The surface that this nanobody covers on its target, a DUF2591 domain-containing protein from Photorhabdus, is made of short helical stretches and neighbouring loops, mixing aromatic and aliphatic side chains with polar and charged ones. All structures and binding effects described here are computed by structure prediction, not measured in a laboratory.

Target sequence: MKIKTENLTGRALDYAVAICDGWSADYLDKNLDVMPKYSTEWSECGQLIEKYITALALHTKREYWIAGSGGYGTSWGETVQITVCREVVRKHIGDEVEIPDELQR

Starting nanobody: QVQLQESGGGLVQAGGSLRLSCAASGSISSDFPMGWYRQAPGKQRELVAVIRDERAYYADSVKGRFTISRDNAKNTVYLQMDSLRPEDTAVYYCNAVNFADGSLEYWGQGTQVTVSS

Predicted starting complex, target first:
């Protein structure tokens, strides 16, 4: 099922990031329990920031985060981890992502 | 190609510890996962732990009790199993997957772990 990248959260967002970060889809589909928690764990998010992110800022009213990876466009979210993850997905896959049914809301 | 050989299995009382080793005959990139599966009698094989690029990931049933590590100089992956329970009784298999080659899998022959109450 396709989900808009800007609406991705939780395990669905983690899956999309893992594909971008070089995990095999066949492997992940069989081993979802060991999928990295990019959107909730700082250590997993931190490696994404170093690899992919060129700009990260808190909005001037401190209501949300904004991330960019170069080129056109940015992503936003409630936490740094969600924002970074959405930007990685947007840059590598685009505005929509195919998510396994098991991970859908 | 790569051959995997497990060792370190045995019989242990509940609450005890064991350390499994998996020696590889060739190099596998650290960017590809190596790990451990287990299979109890009458059950499906299940993933226990995996290590990729120096980062470890665990099935929920073993988190906090098992630790996977890798010694690249020895081409060896370890599974430290602490606080063992009877339900951990299984044949433990070492596994490696080459993501670049159609997810080609390498399997060891397995080592028996038996946890008595």
């Amino acid at each position: 099922m396709k989900i808009k990248t800007e609406n991705l959260t939780g395990r669905a967002l983690d899956y999309a990031v893992a594909i971008c970060d070089g995990w095999s889809a066949d492997y992940l589909d069989k081993n979802l329990d060991v999928m990295p928690k990019y959107s909730t764990e700082w250590s997993e998010c931190g490696q994404l920031i170093e690899k992919y992110i060129t700009a990260l800022a808190l909005h001037t009213k401190r209501e949300y985060w904004i991330a960019g990876s170069g080129g056109y466009g940015t992503s936003w979210g409630e936490t740094v981890q969600i924002t970074v993850c959405r930007e990685v997905v947007r840059k590598h896959i685009g505005d929509e992502v195919e998510i396994p049914d098991e991970l859908q809301r | 190609q790569v051959q995997l050989q497990e060792s370190g299995g045995g019989l242990v009382q509940a609450g005890g510890s064991l350390r499994l080793s998996c020696a590889a005959s060739g190099s596998i990139s650290s960017d590809f996962p190596m790990g451990w599966y287990r299979q109890a009698p009458g059950k499906q094989r299940e993933l226990v732990a995996v290590i990729r690029d120096e980062r470890a990931y665990y099935a929920d049933s073993v988190k906090g009790r098992f630790t996977i590590s890798r010694d690249n100089a020895k081409n060896t992956v370890y599974l430290q199993m602490d606080s063992l329970r009877p339900e951990d009784t299984a044949v433990y298999y070492c596994n490696a997957v080459n993501f670049a080659d159609g997810s080609l899998e390498y399997w060891g022959q397995g080592t028996q772990v038996t946890v008595s109450s």

Residues are numbered sequentially along each chain, not by an antibody scheme. Every mutation is made in the binder, and each design is compared with the reference, the best design so far.

## Design 1: position 58

Mutating tyrosine 58 to arginine is predicted to impair binding severely. This CDR2 tyrosine only grazes the target's Asp33 and Val34, yet with arginine no reliable complex is obtained. Such slight contacts do not explain the loss, and the starting design remains the reference.

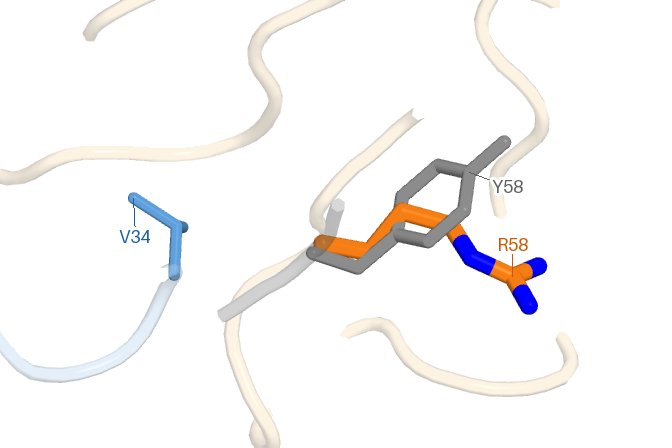
Tyrosine 58 to arginine, overlaid on the reference pose near target Val34, with the old side chain gray, the new one orange and target residues blue. Each close-up shows one of several predicted models, with close polar atoms joined by dashes; a bond that most other predictions lack is treated as absent in the text.

## Design 2: position 57

Changing tyrosine 57 to histidine also sharply impairs predicted binding. The CDR2 tyrosine lies against target Trp23, Val34, Pro36 and Glu44, and hydrogen-bonds to that glutamate. Histidine yields no dependable pose, perhaps because its smaller, more polar ring suits this largely nonpolar patch poorly.

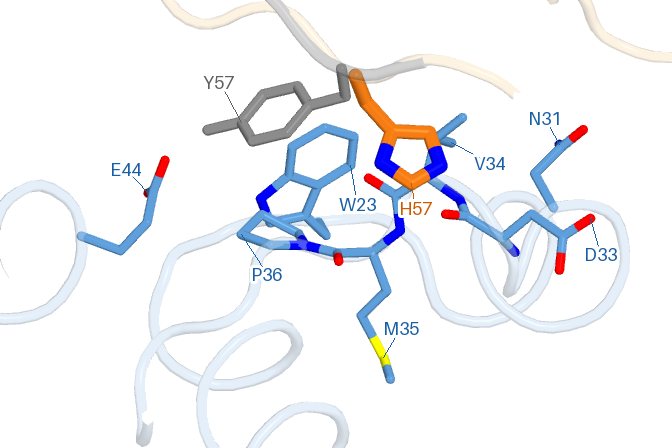
Tyrosine 57 to histidine, overlaid on the reference pose among target Trp23, Val34, Pro36 and Glu44.

## Design 3: position 103

With serine 103 mutated to lysine, binding is predicted to be much weaker. The CDR3 serine hydrogen-bonds to target Ser24, whereas the mutant cannot be placed with confidence. A long, charged side chain may be hard to accommodate here.

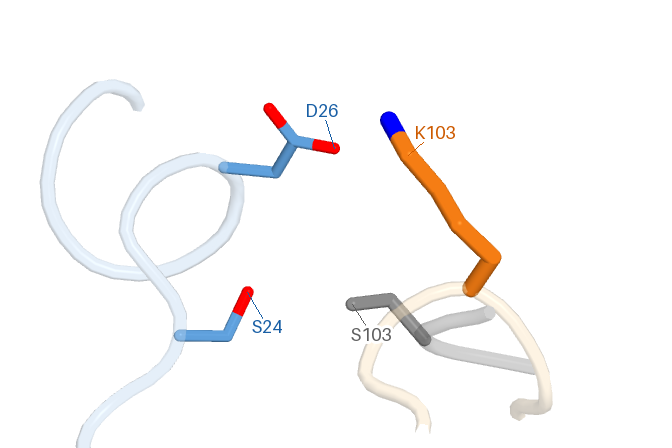
Serine 103 to lysine, overlaid on the reference pose beside target Ser24 and Asp26.

## Design 4: positions 33, 58 and 97

Together, proline 33 to alanine, tyrosine 58 to asparagine and valine 97 to tyrosine are predicted to improve binding. In CDR1, Ala33 gives up the proline's contact with target Tyr27, while Asn58 stays peripheral. In CDR3, Tyr97 meets Tyr27 as valine did, but offers a broader, aromatic face.

The binder's framework Leu47 now reaches Tyr27 too, and its Asp60 approaches the like-charged target Asp33. Binder Tyr37 loses its hydrogen bond to target Asn31, and binder Phe99 and Ser103 leave target Ser24, so the serine's hydrogen bond appears dispensable. No single mutation can be credited, and all three pass into the new reference.

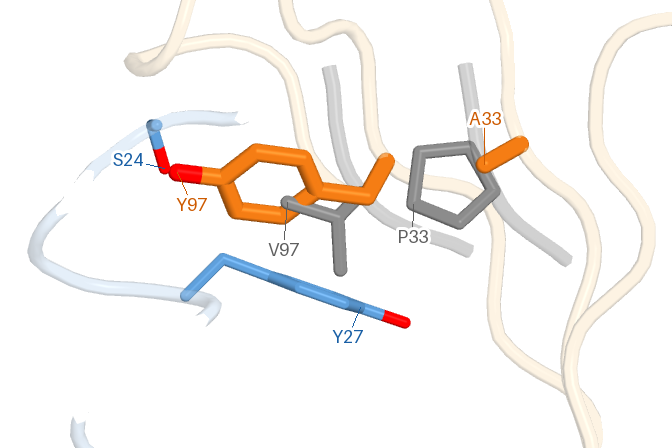
Valine 97 to tyrosine and proline 33 to alanine, with target Ser24 and Tyr27.

## Design 5: position 99

Predicted binding improves again on mutating phenylalanine 99 to leucine. Both side chains rest against target Trp23 and Tyr27 from CDR3, so the contacts alone do not explain the gain. The smaller, more flexible leucine may fit these rings more comfortably. This design becomes the reference.

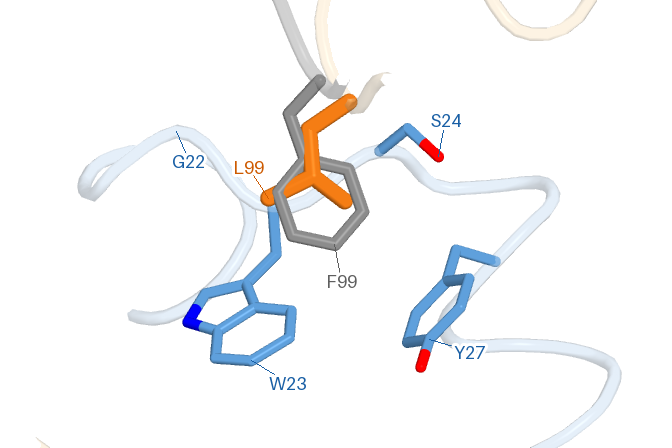
Phenylalanine 99 to leucine, beside target Trp23 and Tyr27.

## Design 6: positions 50, 55 and 97

The combination of valine 50 to isoleucine, arginine 55 to glycine and tyrosine 97 to aspartate is predicted to impair binding greatly. In the reference, CDR2 Val50 touches target Val34, while Arg55 forms a salt bridge with target Glu44, hydrogen-bonds to the Ser43 backbone and lies along Gln47. Glycine removes that side chain, and aspartate brings charge to where a ring met target Tyr27. Either could explain why no convincing complex forms.

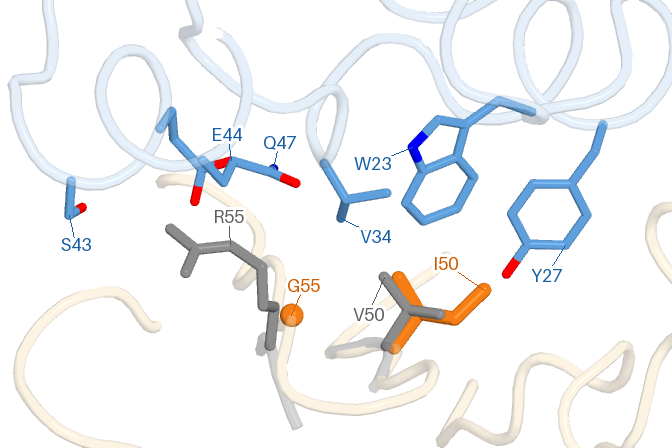
Arginine 55 to glycine and valine 50 to isoleucine, overlaid on the reference pose with target Val34, Ser43, Glu44 and Gln47.

## Design 7: positions 57, 58 and 97

Mutating tyrosine 57 to glycine, asparagine 58 to tyrosine and tyrosine 97 to arginine causes a large drop in predicted binding. The pose becomes uncertain. Position 58 merely regains its original residue, so suspicion falls on removing the rings that met target Trp23 and Tyr27, though their effects cannot be separated.

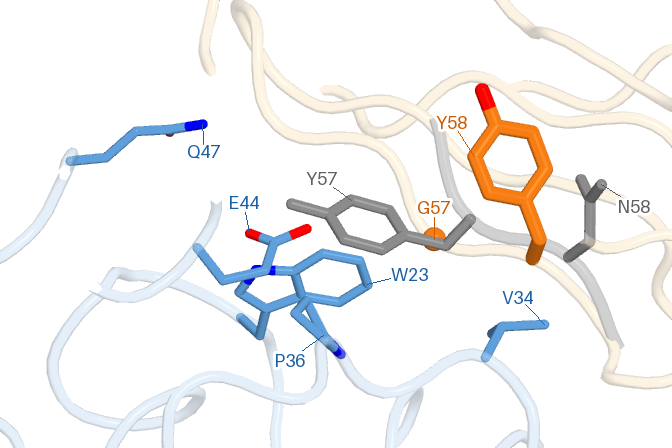
Tyrosine 57 to glycine and asparagine 58 to tyrosine, with target Trp23, Val34, Pro36 and Glu44.

## Design 8: position 59

The mutation of alanine 59 to leucine is predicted to improve binding. Alanine hardly reaches target Asp33 and Val34, whereas leucine packs against both, plausibly burying more nonpolar surface at this end of CDR2.

Binder Val50 and Tyr57 give up their own contacts with Val34. Meanwhile, binder Tyr37 recovers its hydrogen bond to target Asn31, Lys63 gains a salt bridge to target Glu41, and Tyr97 hydrogen-bonds to target Ser24. The benefit may thus come partly from a resettling of the whole interface. Leu59 joins the reference.

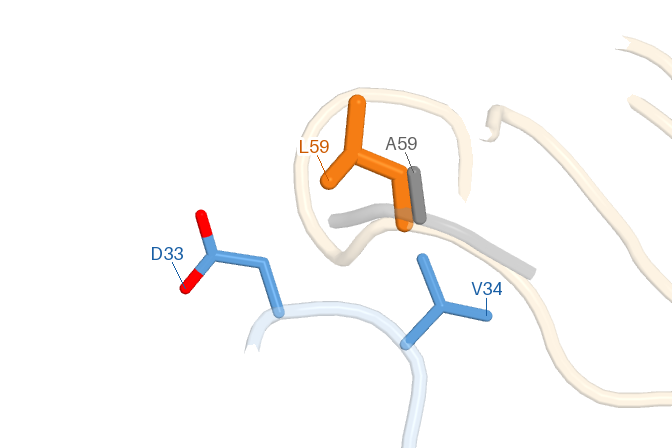
Alanine 59 to leucine, next to target Asp33 and Val34.

## Design 9: position 55

Changing arginine 55 to threonine is predicted to impair binding heavily. Arginine hydrogen-bonds to both the backbone and side chain of target Ser43 and pairs with Glu44. Short, uncharged threonine probably cannot span this distance, and no trustworthy pose emerges.

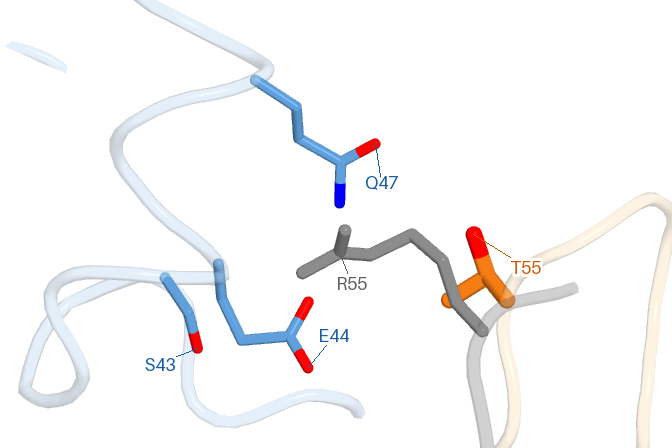
Arginine 55 to threonine, facing target Ser43, Glu44 and Gln47.

## Design 10: positions 52, 55 and 57

Arginine 52 to lysine, arginine 55 to asparagine and tyrosine 57 to glycine together leave predicted binding essentially unchanged. In CDR2, Lys52 preserves the arginine's hydrogen bond to the target Asp21 backbone and its contacts with Gly22 and Trp23. Gly57 only brushes the target, but Asn55 now lies against target Pro36, Tyr38 and Gln47 and hydrogen-bonds to Glu44, seemingly taking over part of the tyrosine's role.

Binder Ala33 and Val50 gain contact with target Tyr27 as Leu47 loses it, Val50 returns to target Val34, and binder Tyr37 releases target Asn31. This alternative arrangement brings no clear advantage, so the reference stands.

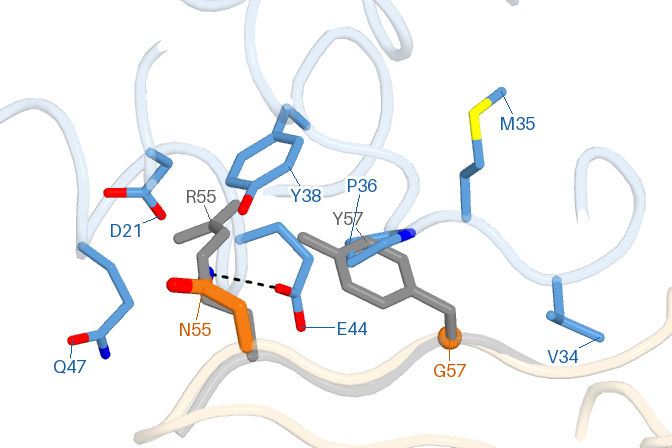
Arginine 55 to asparagine and tyrosine 57 to glycine, with the old binder overlaid on the new pose near target Pro36, Tyr38, Glu44 and Gln47.

## Design 11: position 52

Predicted binding is badly impaired by arginine 52 to tyrosine. The mutant finds no secure placement. Arginine and lysine can both run along target Trp23 and donate a hydrogen bond to the Asp21 backbone, a path that a rigid, neutral ring probably cannot follow.

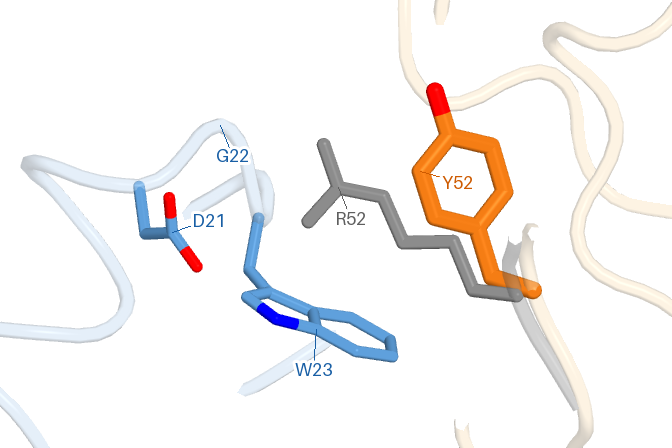
Arginine 52 to tyrosine, overlaid on the reference pose by target Asp21, Gly22 and Trp23.

## Design 12: positions 57, 58 and 59

Tyrosine 57 to isoleucine, asparagine 58 to leucine and leucine 59 to phenylalanine are jointly predicted to impair binding severely. Isoleucine cannot supply the hydrogen bond to target Glu44, and phenylalanine may crowd target Asp33 and Val34. With no reliable structure, the cause remains open.

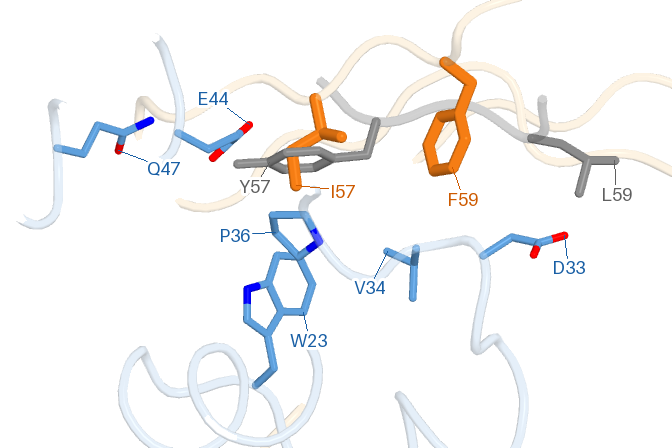
Tyrosine 57 to isoleucine and leucine 59 to phenylalanine, with target Trp23, Asp33, Val34 and Glu44.

## Design 13: positions 55, 57 and 97

When arginine 55 to serine, tyrosine 57 to asparagine and tyrosine 97 to valine are combined, predicted binding falls steeply. Both binder partners of target Glu44 are shortened, and valine cannot hydrogen-bond to target Ser24. No stable placement is found, suggesting that not every small polar pair reproduces the compensation seen in design 10.

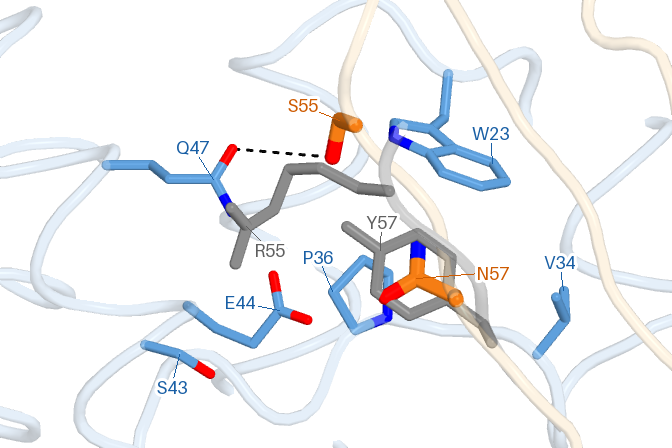
Tyrosine 57 to asparagine and arginine 55 to serine, with target Trp23, Pro36, Ser43 and Glu44.

## Design 14: positions 57, 59 and 99

Mutating tyrosine 57, leucine 59 and leucine 99 all to tryptophan is predicted to impair binding greatly. The reference residues already sit against the target, at Trp23, Tyr27, Val34 and Pro36 among others. The added bulk may overfill these sites, though the complex is too uncertain to show where.

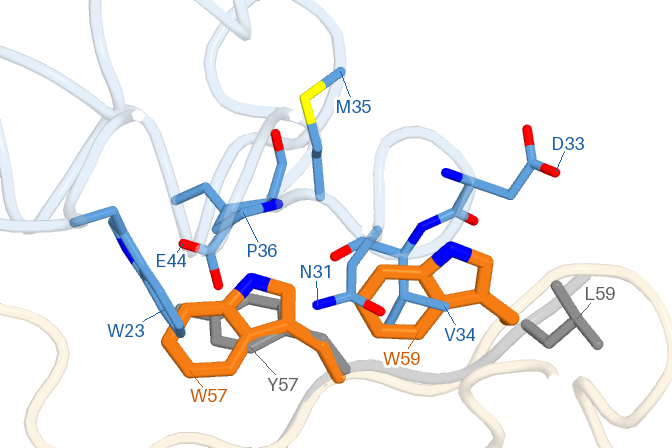
Tyrosine 57 and leucine 59 to tryptophan, overlaid on the reference pose with target Trp23, Asp33, Val34, Pro36 and Glu44.

## Design 15: position 97

On its own, tyrosine 97 to leucine makes predicted binding much weaker. No well-defined complex results. Leucine has neither a ring to set against target Tyr27 nor a hydroxyl for Ser24. The starting design did dock with valine here, so the apparent need for tyrosine may depend on the other accumulated mutations.

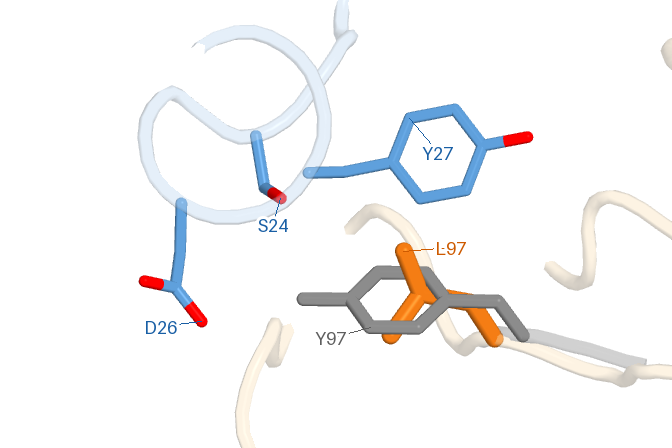
Tyrosine 97 to leucine, near target Ser24, Asp26 and Tyr27.

## Design 16: position 55

Arginine 55 to asparagine, made alone, is predicted to impair binding substantially. A pose is obtained, but the asparagine only skims target Gln47, and the arginine's bonds to Ser43 and Glu44 are gone. Its success in reaching Glu44 in design 10 therefore seems to depend on the accompanying mutations, perhaps on the room left by Gly57.

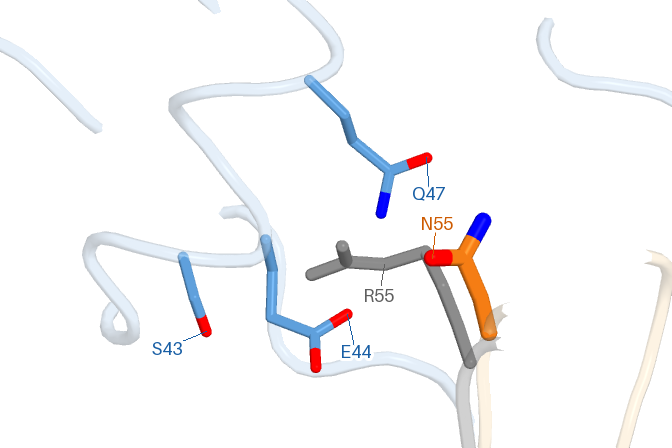
Arginine 55 to asparagine, with target Ser43, Glu44 and Gln47.

## Design 17: positions 50, 52 and 99

A large loss of predicted binding follows valine 50 to isoleucine, arginine 52 to tyrosine and leucine 99 to isoleucine. All three reference residues touch target Trp23, and the mutant has no credible pose. Tyr52 was enough to cause this in design 11, so the isoleucines cannot be judged.

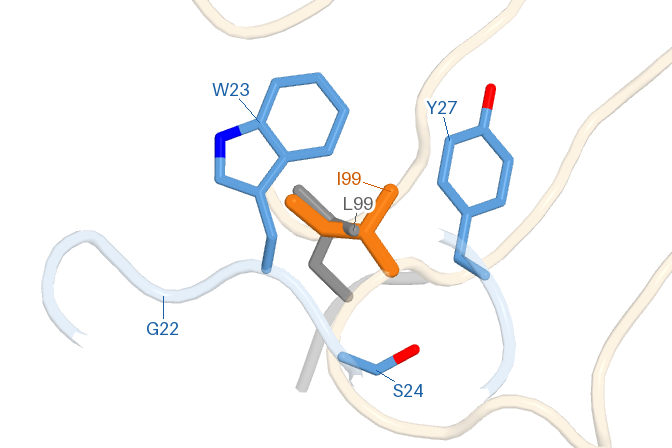
Leucine 99 to isoleucine, beside target Trp23 and Tyr27.

Overall, design 8 is the best, with a confidently modelled interface and predicted binding far better than at the start. It carries Ala33, Asn58, Leu59, Tyr97 and Leu99.

Final nanobody: QVQLQESGGGLVQAGGSLRLSCAASGSISSDFAMGWYRQAPGKQRELVAVIRDERAYNLDSVKGRFTISRDNAKNTVYLQMDSLRPEDTAVYYCNAYNLADGSLEYWGQGTQVTVSS

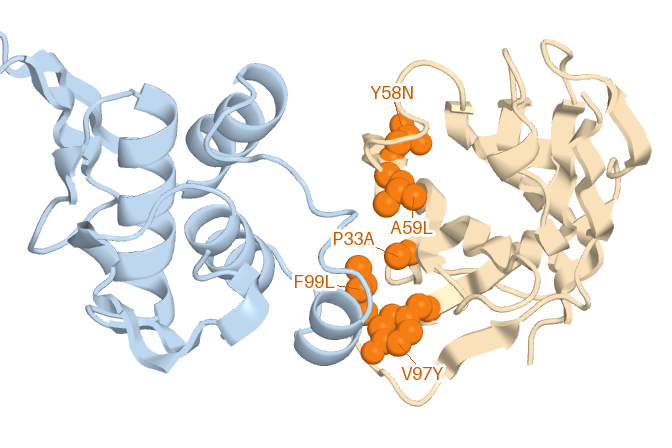
The final complex, with the target pale blue, the binder pale orange and the side chains that differ from the start as orange spheres.

The predictions favor a binder that covers the target's Trp23, Tyr27 and Val34 with closely fitted side chains: leucine at 99 against both rings, tyrosine at 97 against Tyr27 with a hydrogen bond to Ser24, and leucine at 59 over Asp33 and Val34. They also favor a long, positive residue at 52 for the Asp21 backbone, and Arg55 with Tyr57 around Glu44. Asn55 with Gly57 is a comparable alternative, seen only alongside Lys52. The binder's framework completes the modelled interface, with Tyr37 and Leu47 at target Asn31, and Asp60 and Lys63 forming salt bridges to target Lys37 and Glu41.

The predictions disfavor shortening binder Arg55 alone, tyrosine at 52, histidine at 57, leucine at 97, and tryptophans at 57, 59 and 99 together. Even at the margins, arginine at 58 and lysine at 103 are predicted to impair binding, so few contacts do not make a position free to change.